Minibinder design against an archaeal PIN domain protein

The target is a PIN domain-containing protein from Archaea, and the sequence used may cover only one domain of it.

Target sequence: MKYSLDTNVIISHLKADKFSDDTDRFFAWVRGFGYEMYIADVVYAELYTGVYLSQNPALEEERIEKFLFVNNIGVRYSSPGIARRAGELYAEHLLKNRKRVFKRILPDFIIGAYAEHYGHIFVTWNPSDYNINIPVRTPAEVMG

The site is a mostly helical surface with both charged and nonpolar parts. It is approached by a helical minibinder of 79 residues.

Starting design: MSLLERIYRVIARRTGLSLERARILFEAAAEVIERQAARRGESPPSPSERLERDPRSYLEQLGRILIRPPDEFTAEVEA

Folding the sequences together gives this model.
């Protein structure tokens, strides 16, 4: 099994939000089973945005890198194919939502296109936000 | 057989994991228990101390993390 993680799954662990018990169980389960986990480079960038906005960037960086290492989470980089697919998904969103005040932004579509390109199971706390051609699951749904 | 060995065997049986993978899953679950306690402002005893002092309570916490349905985990370990 290969999983791609949305930013909000890692943030749930780091900030101990209302989903964090199920998020932490998911990470324990994947680690116990030896399944592969990946994040897109844009997810990594979003995590480091949090580092540089924190009151103690050195400590926050240490927390994030330790978490990625302990869970063997790999960073994977985009490609022209991923970028073109992300553009397609984003255009579809903008056309469907022309009259909405709040629109989603391009990084979400890069994250989804990445997971789709590699055939990963995409793990997110907001599964309804993604219209992609692969399984999209919450951490709780992966565990059953 | 030690209590830890019984725990690993029950995990392995319920998950289909090898004993070595069951040990890894146990260690990961123990870390979850510690994080949950820290969120409540608690400083829990080590897993070894919990298992010596109050094994049933710790097995119930493990079951809630590891096994669905969790209520049978403690009984299987104790049998």
């Amino acid at each position: 099994m290969k999983y791609s993680l949305d930013t909000n799954v890692i943030i749930s662990h780091l900030k101990a939000d209302k989903f964090s018990d199920d998020t932490d169980r998911f990470f324990a389960w994947v680690r116990g089973f030896g399944y592969e986990m990946y994040i897109a480079d844009v997810v990594y960038a979003e995590l480091y945005t949090g580092v540089y906005l924190s009151q103690n960037p050195a400590l926050e960086e240490e927390r994030i890198e330790k978490f990625l290492f302990v869970n063997n989470i790999g960073v994977r980089y985009s490609s022209p194919g991923i970028a073109r697919r992300a553009g397609e998904l984003y255009a579809e969103h903008l056309l469907k939502n022309r009259k909405r005040v709040f629109k989603r932004i391009l990084p979400d579509f890069i994250i989804g296109a990445y997971a789709e390109h590699y055939g990963h199971i995409f793990v997110t706390w907001n599964p309804s936000d993604y219209n992609i051609n692969i399984p999209v699951r919450t951490p709780a749904e992966v565990m059953g | 057989m030690s209590l830890l060995e019984r725990i690993y065997r029950v995990i392995a049986r319920r998950t289909g994991l090898s004993l070595e993978r069951a040990r890894i899953l146990f260690e990961a679950a123990a870390e979850v228990i510690e994080r949950q306690a820290a969120r409540r402002g608690e400083s829990p005893p080590s897993p070894s101390e919990r298992l010596e002092r109050d094994p049933r309570s710790y097995l119930e916490q493990l079951g809630r993390i590891l096994i669905r349905p969790p209520d049978e985990f403690t009984a299987e370990v104790e049998a």

At the outset, the binder's second helix supplies most of the contacts. Its Arg35 and Arg39 face an acidic patch formed by target Asp21 and Asp24, while its Glu31 pairs with target Arg31. Further along the site, binder Thr15, Leu17, Arg21 and Leu25 gather around target Gly32 and Phe33, and the fourth helix reaches target Arg25. Every structure here is predicted, and every verdict on binding is calculated from those models rather than measured.

1. Arg35Tyr replaces a second-helix arginine that forms a salt bridge with target Asp24, rests against target His13 and hydrogen-bonds to that histidine's backbone. The calculation strongly disfavors the candidate, and the starting sequence remains the working design. No reliable binding pose emerges, plausibly because a rigid, neutral ring cannot reproduce the charge pairing.

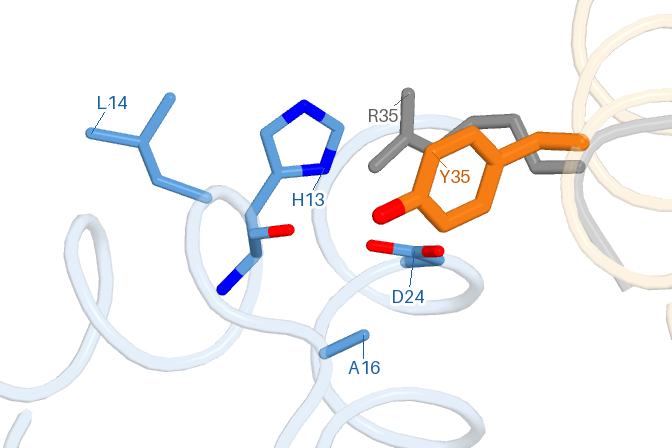
Arg35Tyr is overlaid on the earlier pose near target His13, Ala16 and Asp24, with the old side chain in gray, the new one in orange and target residues in blue. The close-ups each come from a single predicted structure, whose polar contacts are dashed; some don't hold up in repeat predictions, and the text doesn't count them.

2. Ala29Ser adds a hydroxyl to a second-helix residue that only grazes target Ala28. The modelled interface improves, and this becomes the working design. Serine makes the same marginal contact, so the contacts do not explain the gain.

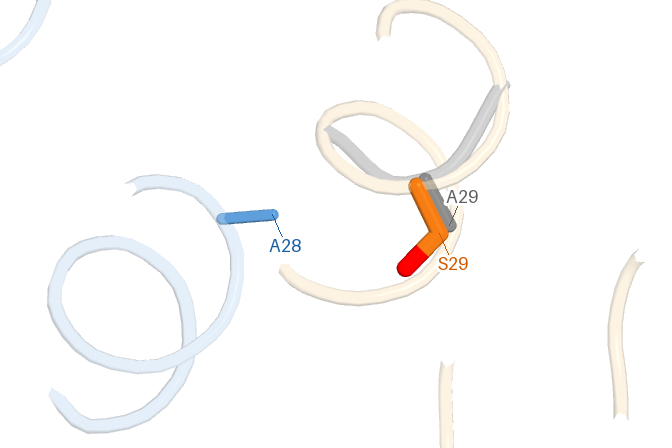
Ala29Ser is shown beside target Ala28.

3. Arg21Asn shortens a second-helix side chain that hydrogen-bonds to the backbone of target Arg31 and Gly32. The modelled interface deteriorates sharply, and arginine stays. The binder can no longer be placed with confidence. Asparagine is probably too short to reach the backbone groups at the end of the target helix.

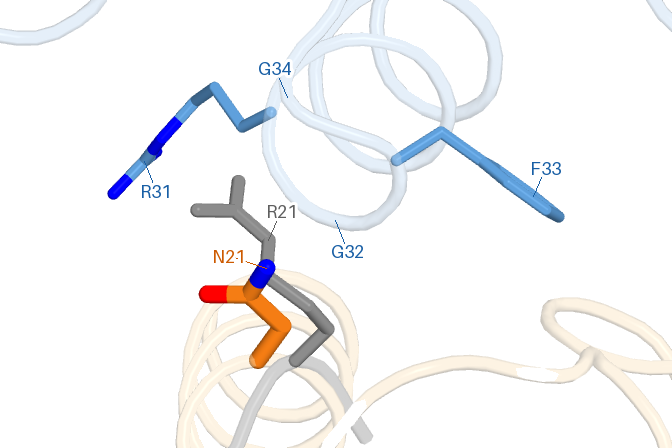
Arg21Asn is shown with target Arg31, Gly32, Phe33 and Gly34.

4. Arg64Asp reverses the charge of a fourth-helix residue that lightly brushes target Arg25. It is heavily disfavored by the calculation and is dropped. Aspartate keeps the faint contact but forms no salt bridge, although its charge might seem a better match. The contacts leave the penalty unexplained.

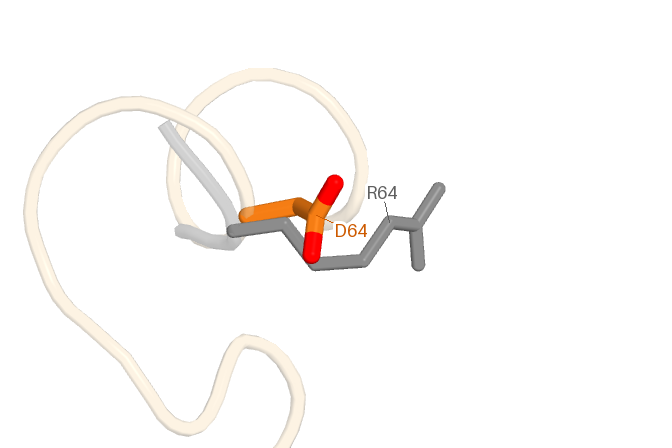
Arg64Asp is shown with no target residue close enough to draw.

5. Leu25Tyr puts an aromatic ring on the second helix, where leucine lies against target Gly32. This candidate is disfavored by a wide margin and is set aside. The prediction yields no dependable pose, which suggests that the larger ring is hard to accommodate in the current working design.

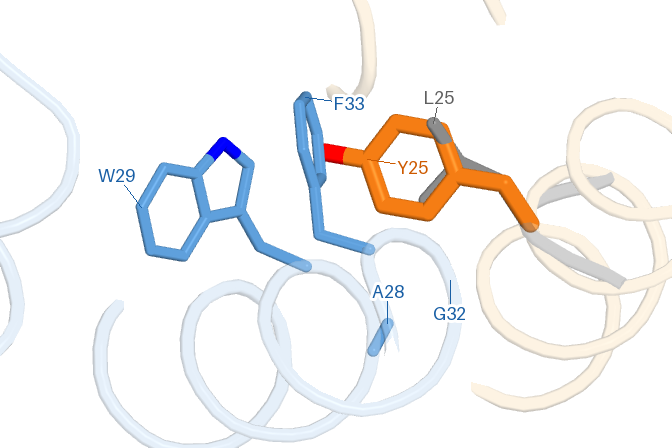
Leu25Tyr is overlaid on the earlier pose beside target Ala28, Trp29, Gly32 and Phe33.

6. Arg35Leu removes the binder charge that pairs with target Asp24, from a side chain that also leans on target His13. The modelled interface deteriorates, so arginine is retained. Leucine touches Asp24 without pairing with it, while binder Arg39 gains a hydrogen bond to the His13 backbone and loses its salt bridge with target Asp21. Together with the tyrosine result, this points to a need for positive charge at position 35.

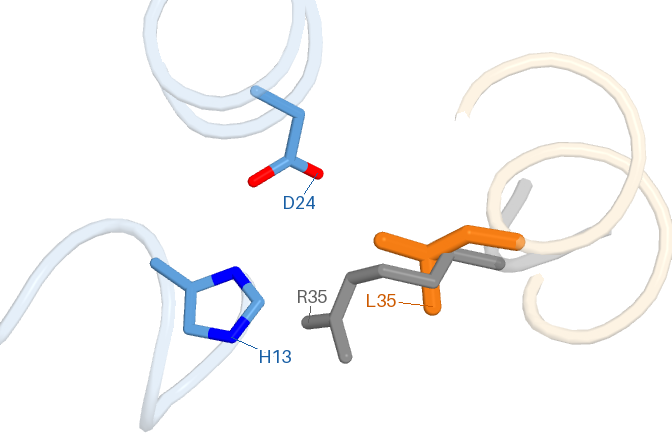
Arg35Leu is shown with target His13 and Asp24.

7. Ser29Asn enlarges the binder serine that just reaches target Ala28. The calculation strongly disfavors it, and serine stays. No trustworthy pose is found. Since alanine and serine both fit here, the likely problem is a lack of room for the amide.

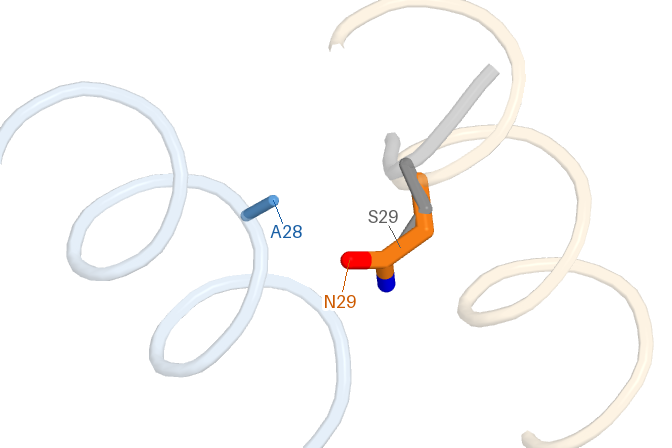
Ser29Asn is shown next to target Ala28.

8. Ile67Pro alters a loop residue after the fourth helix that has no consistent contact with the target. The candidate is favored by the calculation and becomes the working design. Proline settles against target Trp29 and Phe33, the backbone of binder Ile65 gains a hydrogen bond to Trp29, and binder Arg68 no longer sits close to the like-charged target Arg25. The ring may hold the loop in a shape that both covers aromatic surface and eases repulsion.

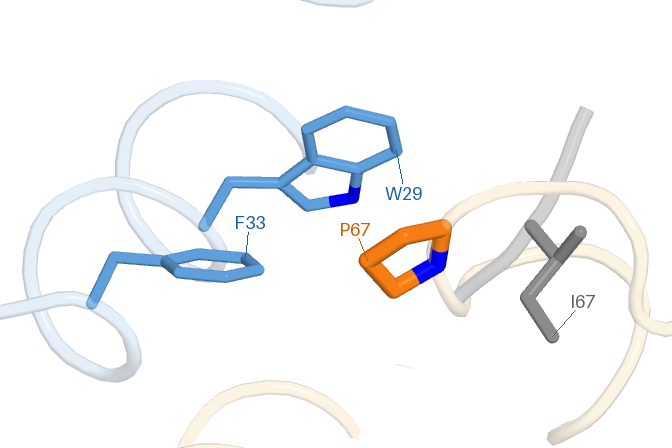
Ile67Pro is shown with target Trp29 and Phe33.

9. Ser46Thr/Ile65Val/Pro69Asp changes two loop residues that lack steady target contacts, along with fourth-helix Ile65, which lies against target Arg25 and hydrogen-bonds through its backbone to target Trp29. The modelled interface is rated about the same, and the mutations are not carried forward. The Val65 backbone bonds to Arg25 instead, and the new loop residues stay uninvolved. Binder Ile24 loses contact with target Arg31, as does Pro67 with target Phe33. These shifts may be minor or may offset one another.

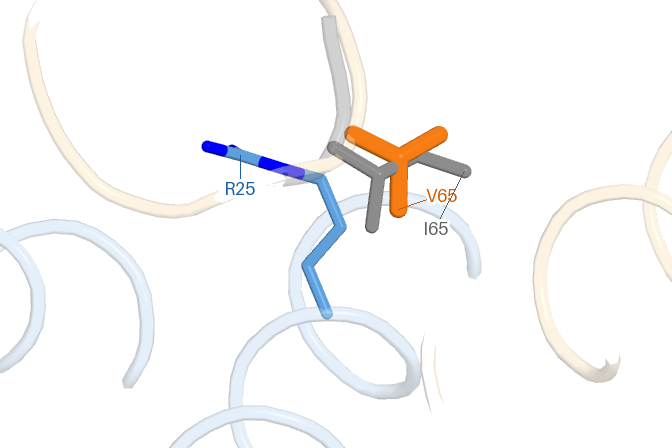
Ile65Val is shown beside target Arg25.

10. Arg21Asp/Ile24Tyr/Gln36Asn changes three second-helix residues. Arg21 hydrogen-bonds to the backbone of target Arg31, Ile24 rests on target Arg31 and Gly32, and Gln36 touches target Asp21. The modelled interface deteriorates severely, leaving the working design as it is. There is no credible pose to inspect. Losing Arg21 could be enough, given candidate 3, but the three effects cannot be separated.

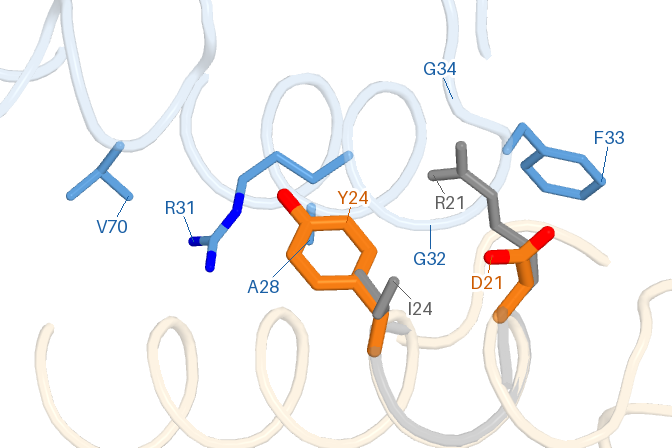
Arg21Asp and Ile24Tyr are overlaid on the earlier pose near target Ala28, Arg31, Gly32 and Phe33.

11. Leu25Tyr/Ile65Val/Glu78Leu combines two earlier mutations with one in the fifth helix. Leu25 now touches target Trp29 and Gly32, Ile65 contacts target Arg25 and Trp29, and Glu78 has no regular target partner. The calculation favors the combination, and all three enter the working design. Tyr25 spreads across target Ala28, Trp29, Gly32 and Phe33, the Val65 backbone bonds to Arg25, and Leu78 stays out of the interface. Binder Arg21 regains its hydrogen bond to the Gly32 backbone, while Ile24 and Pro67 lose the same contacts as in candidate 9. Glycine's lack of a side chain plausibly leaves a shelf for the ring. Yet tyrosine alone is strongly disfavored in candidate 5, so its fit seems to depend on Pro67, Val65 or Leu78, and no single mutation can take the credit.

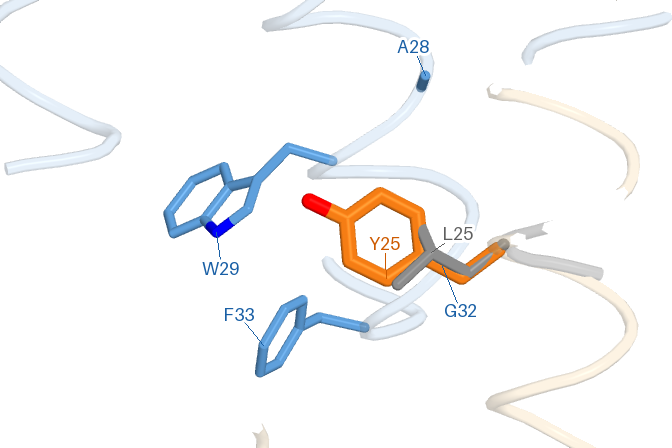
Leu25Tyr is shown with target Ala28, Trp29, Gly32 and Phe33.

12. Arg64Asp returns, now at a residue whose backbone hydrogen-bonds to target Arg25. The candidate is disfavored and is not kept. Aspartate preserves that bond, but binder Arg21 loses its bond to the backbone of target Gly32. The cost may be indirect, perhaps arising from altered charge balance within the binder.

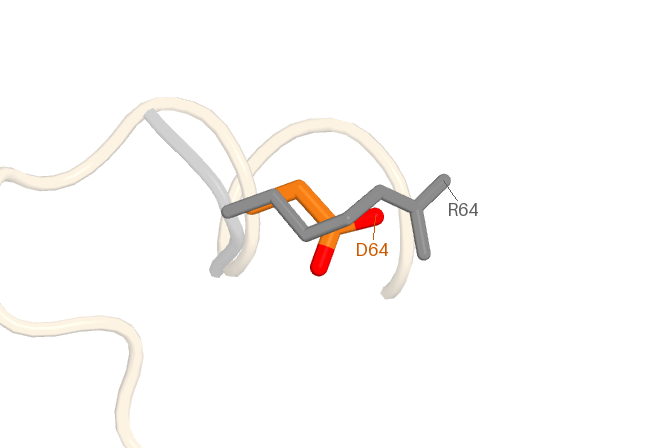
Arg64Asp is shown without target residues, as none lies near enough.

13. Arg21Asn is tried in the new working design, where the arginine again bonds to the backbone of target Arg31 and Gly32. The modelled interface deteriorates, and Arg21 is retained. Asparagine merely skims Gly32, which binder Leu17 now also contacts. As in candidate 3, insufficient reach is the likely cause.

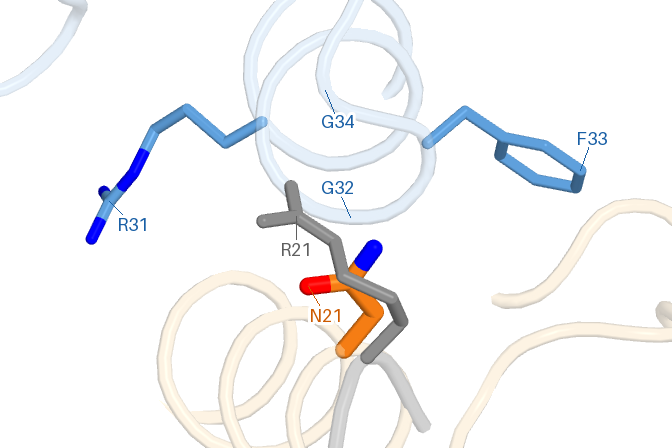
Arg21Asn is shown near target Arg31, Gly32, Phe33 and Gly34.

14. Arg21Asn/Tyr58Phe/Arg64Asp replaces the arginine bonded to target Arg31 and Gly32, a fourth-helix tyrosine with no persistent target contact, and the arginine whose backbone bonds to target Arg25. The calculation disfavors the set, and none is adopted. Asn21 and Asp64 keep only glancing contacts, Phe58 remains uninvolved, and binder Val65 loses its backbone bond to Arg25. Binder Leu17 again meets Gly32, apparently without making up for the lost hydrogen bonds.

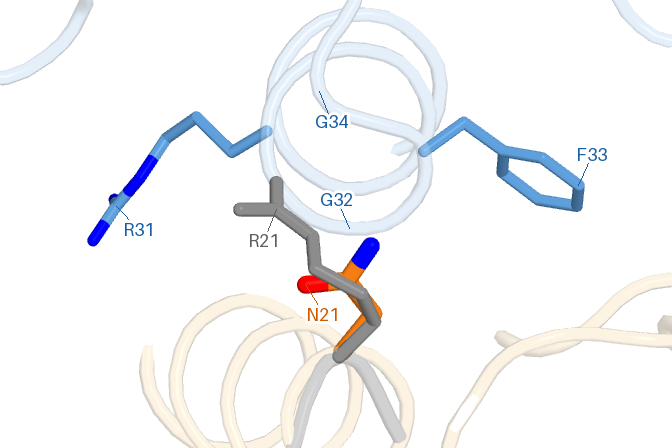
The Arg21Asn mutation of this candidate is shown with target Arg31 through Gly34.

15. Leu17Trp enlarges a residue in the loop between the first two helices that sits against target Phe33. The modelled interface deteriorates greatly, so leucine stays. The binder has no well-defined placement. Tryptophan may be too bulky for a spot where binder Thr15 and Tyr25 also meet Phe33.

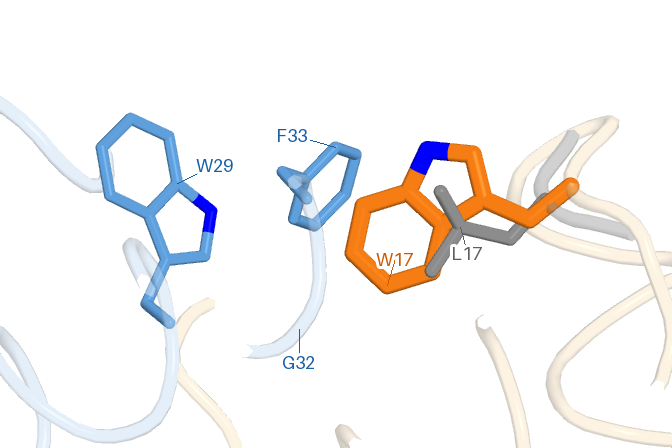
Leu17Trp is overlaid on the earlier pose beside target Trp29, Gly32 and Phe33.

16. Glu31Ile puts a branched, nonpolar side chain in place of the second-helix glutamate that forms a salt bridge with target Arg31. It is strongly disfavored by the calculation and is discarded. No convincing pose results, probably because isoleucine leaves the target arginine without its charge partner.

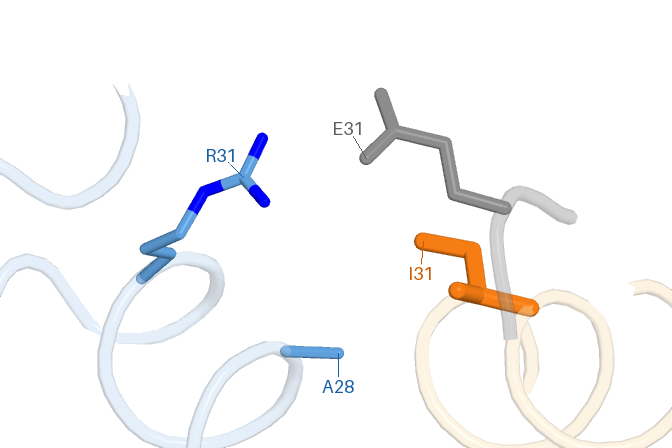
Glu31Ile is shown with target Ala28 and Arg31.

The best design overall is candidate 11, which differs from the start by Leu25Tyr/Ala29Ser/Ile65Val/Ile67Pro/Glu78Leu. The calculation favors it far above the starting design, and its interface is predicted with confidence.

Final design: MSLLERIYRVIARRTGLSLERARIYFEASAEVIERQAARRGESPPSPSERLERDPRSYLEQLGRVLPRPPDEFTAEVLA

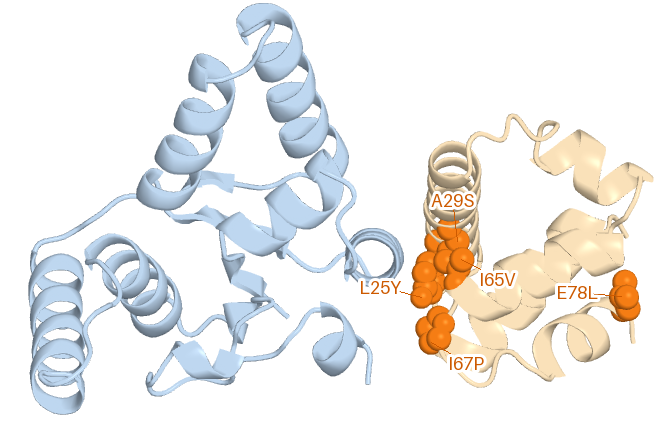
The whole final complex is shown with the target in pale blue, the binder in pale orange and the side chains that differ from the start as orange spheres.

Against this target, the predictions favor a second helix with complementary charges: binder Arg35 and Arg39 facing the acidic patch at target Asp21 and Asp24, and Glu31 facing target Arg31. Binder Val32 and Gln36 add packing beside the acidic patch. Position 21 appears to need a long hydrogen-bond donor, with arginine reaching the backbone of target Arg31 and Gly32.

Around target Trp29, Gly32 and Phe33, the models favor close nonpolar packing from binder Thr15, Leu17 and Pro67. Tyr25 covers this patch too, but is favored only in the company of the other late mutations. Target Arg25 is met by the backbone of binder residues 64 and 65, with arginine preferred at 64.

The predictions argue against neutral replacements at binder positions 31 and 35, short side chains at 21, aspartate at 64, tryptophan at 17 and a residue as large as asparagine at 29, where serine is preferred.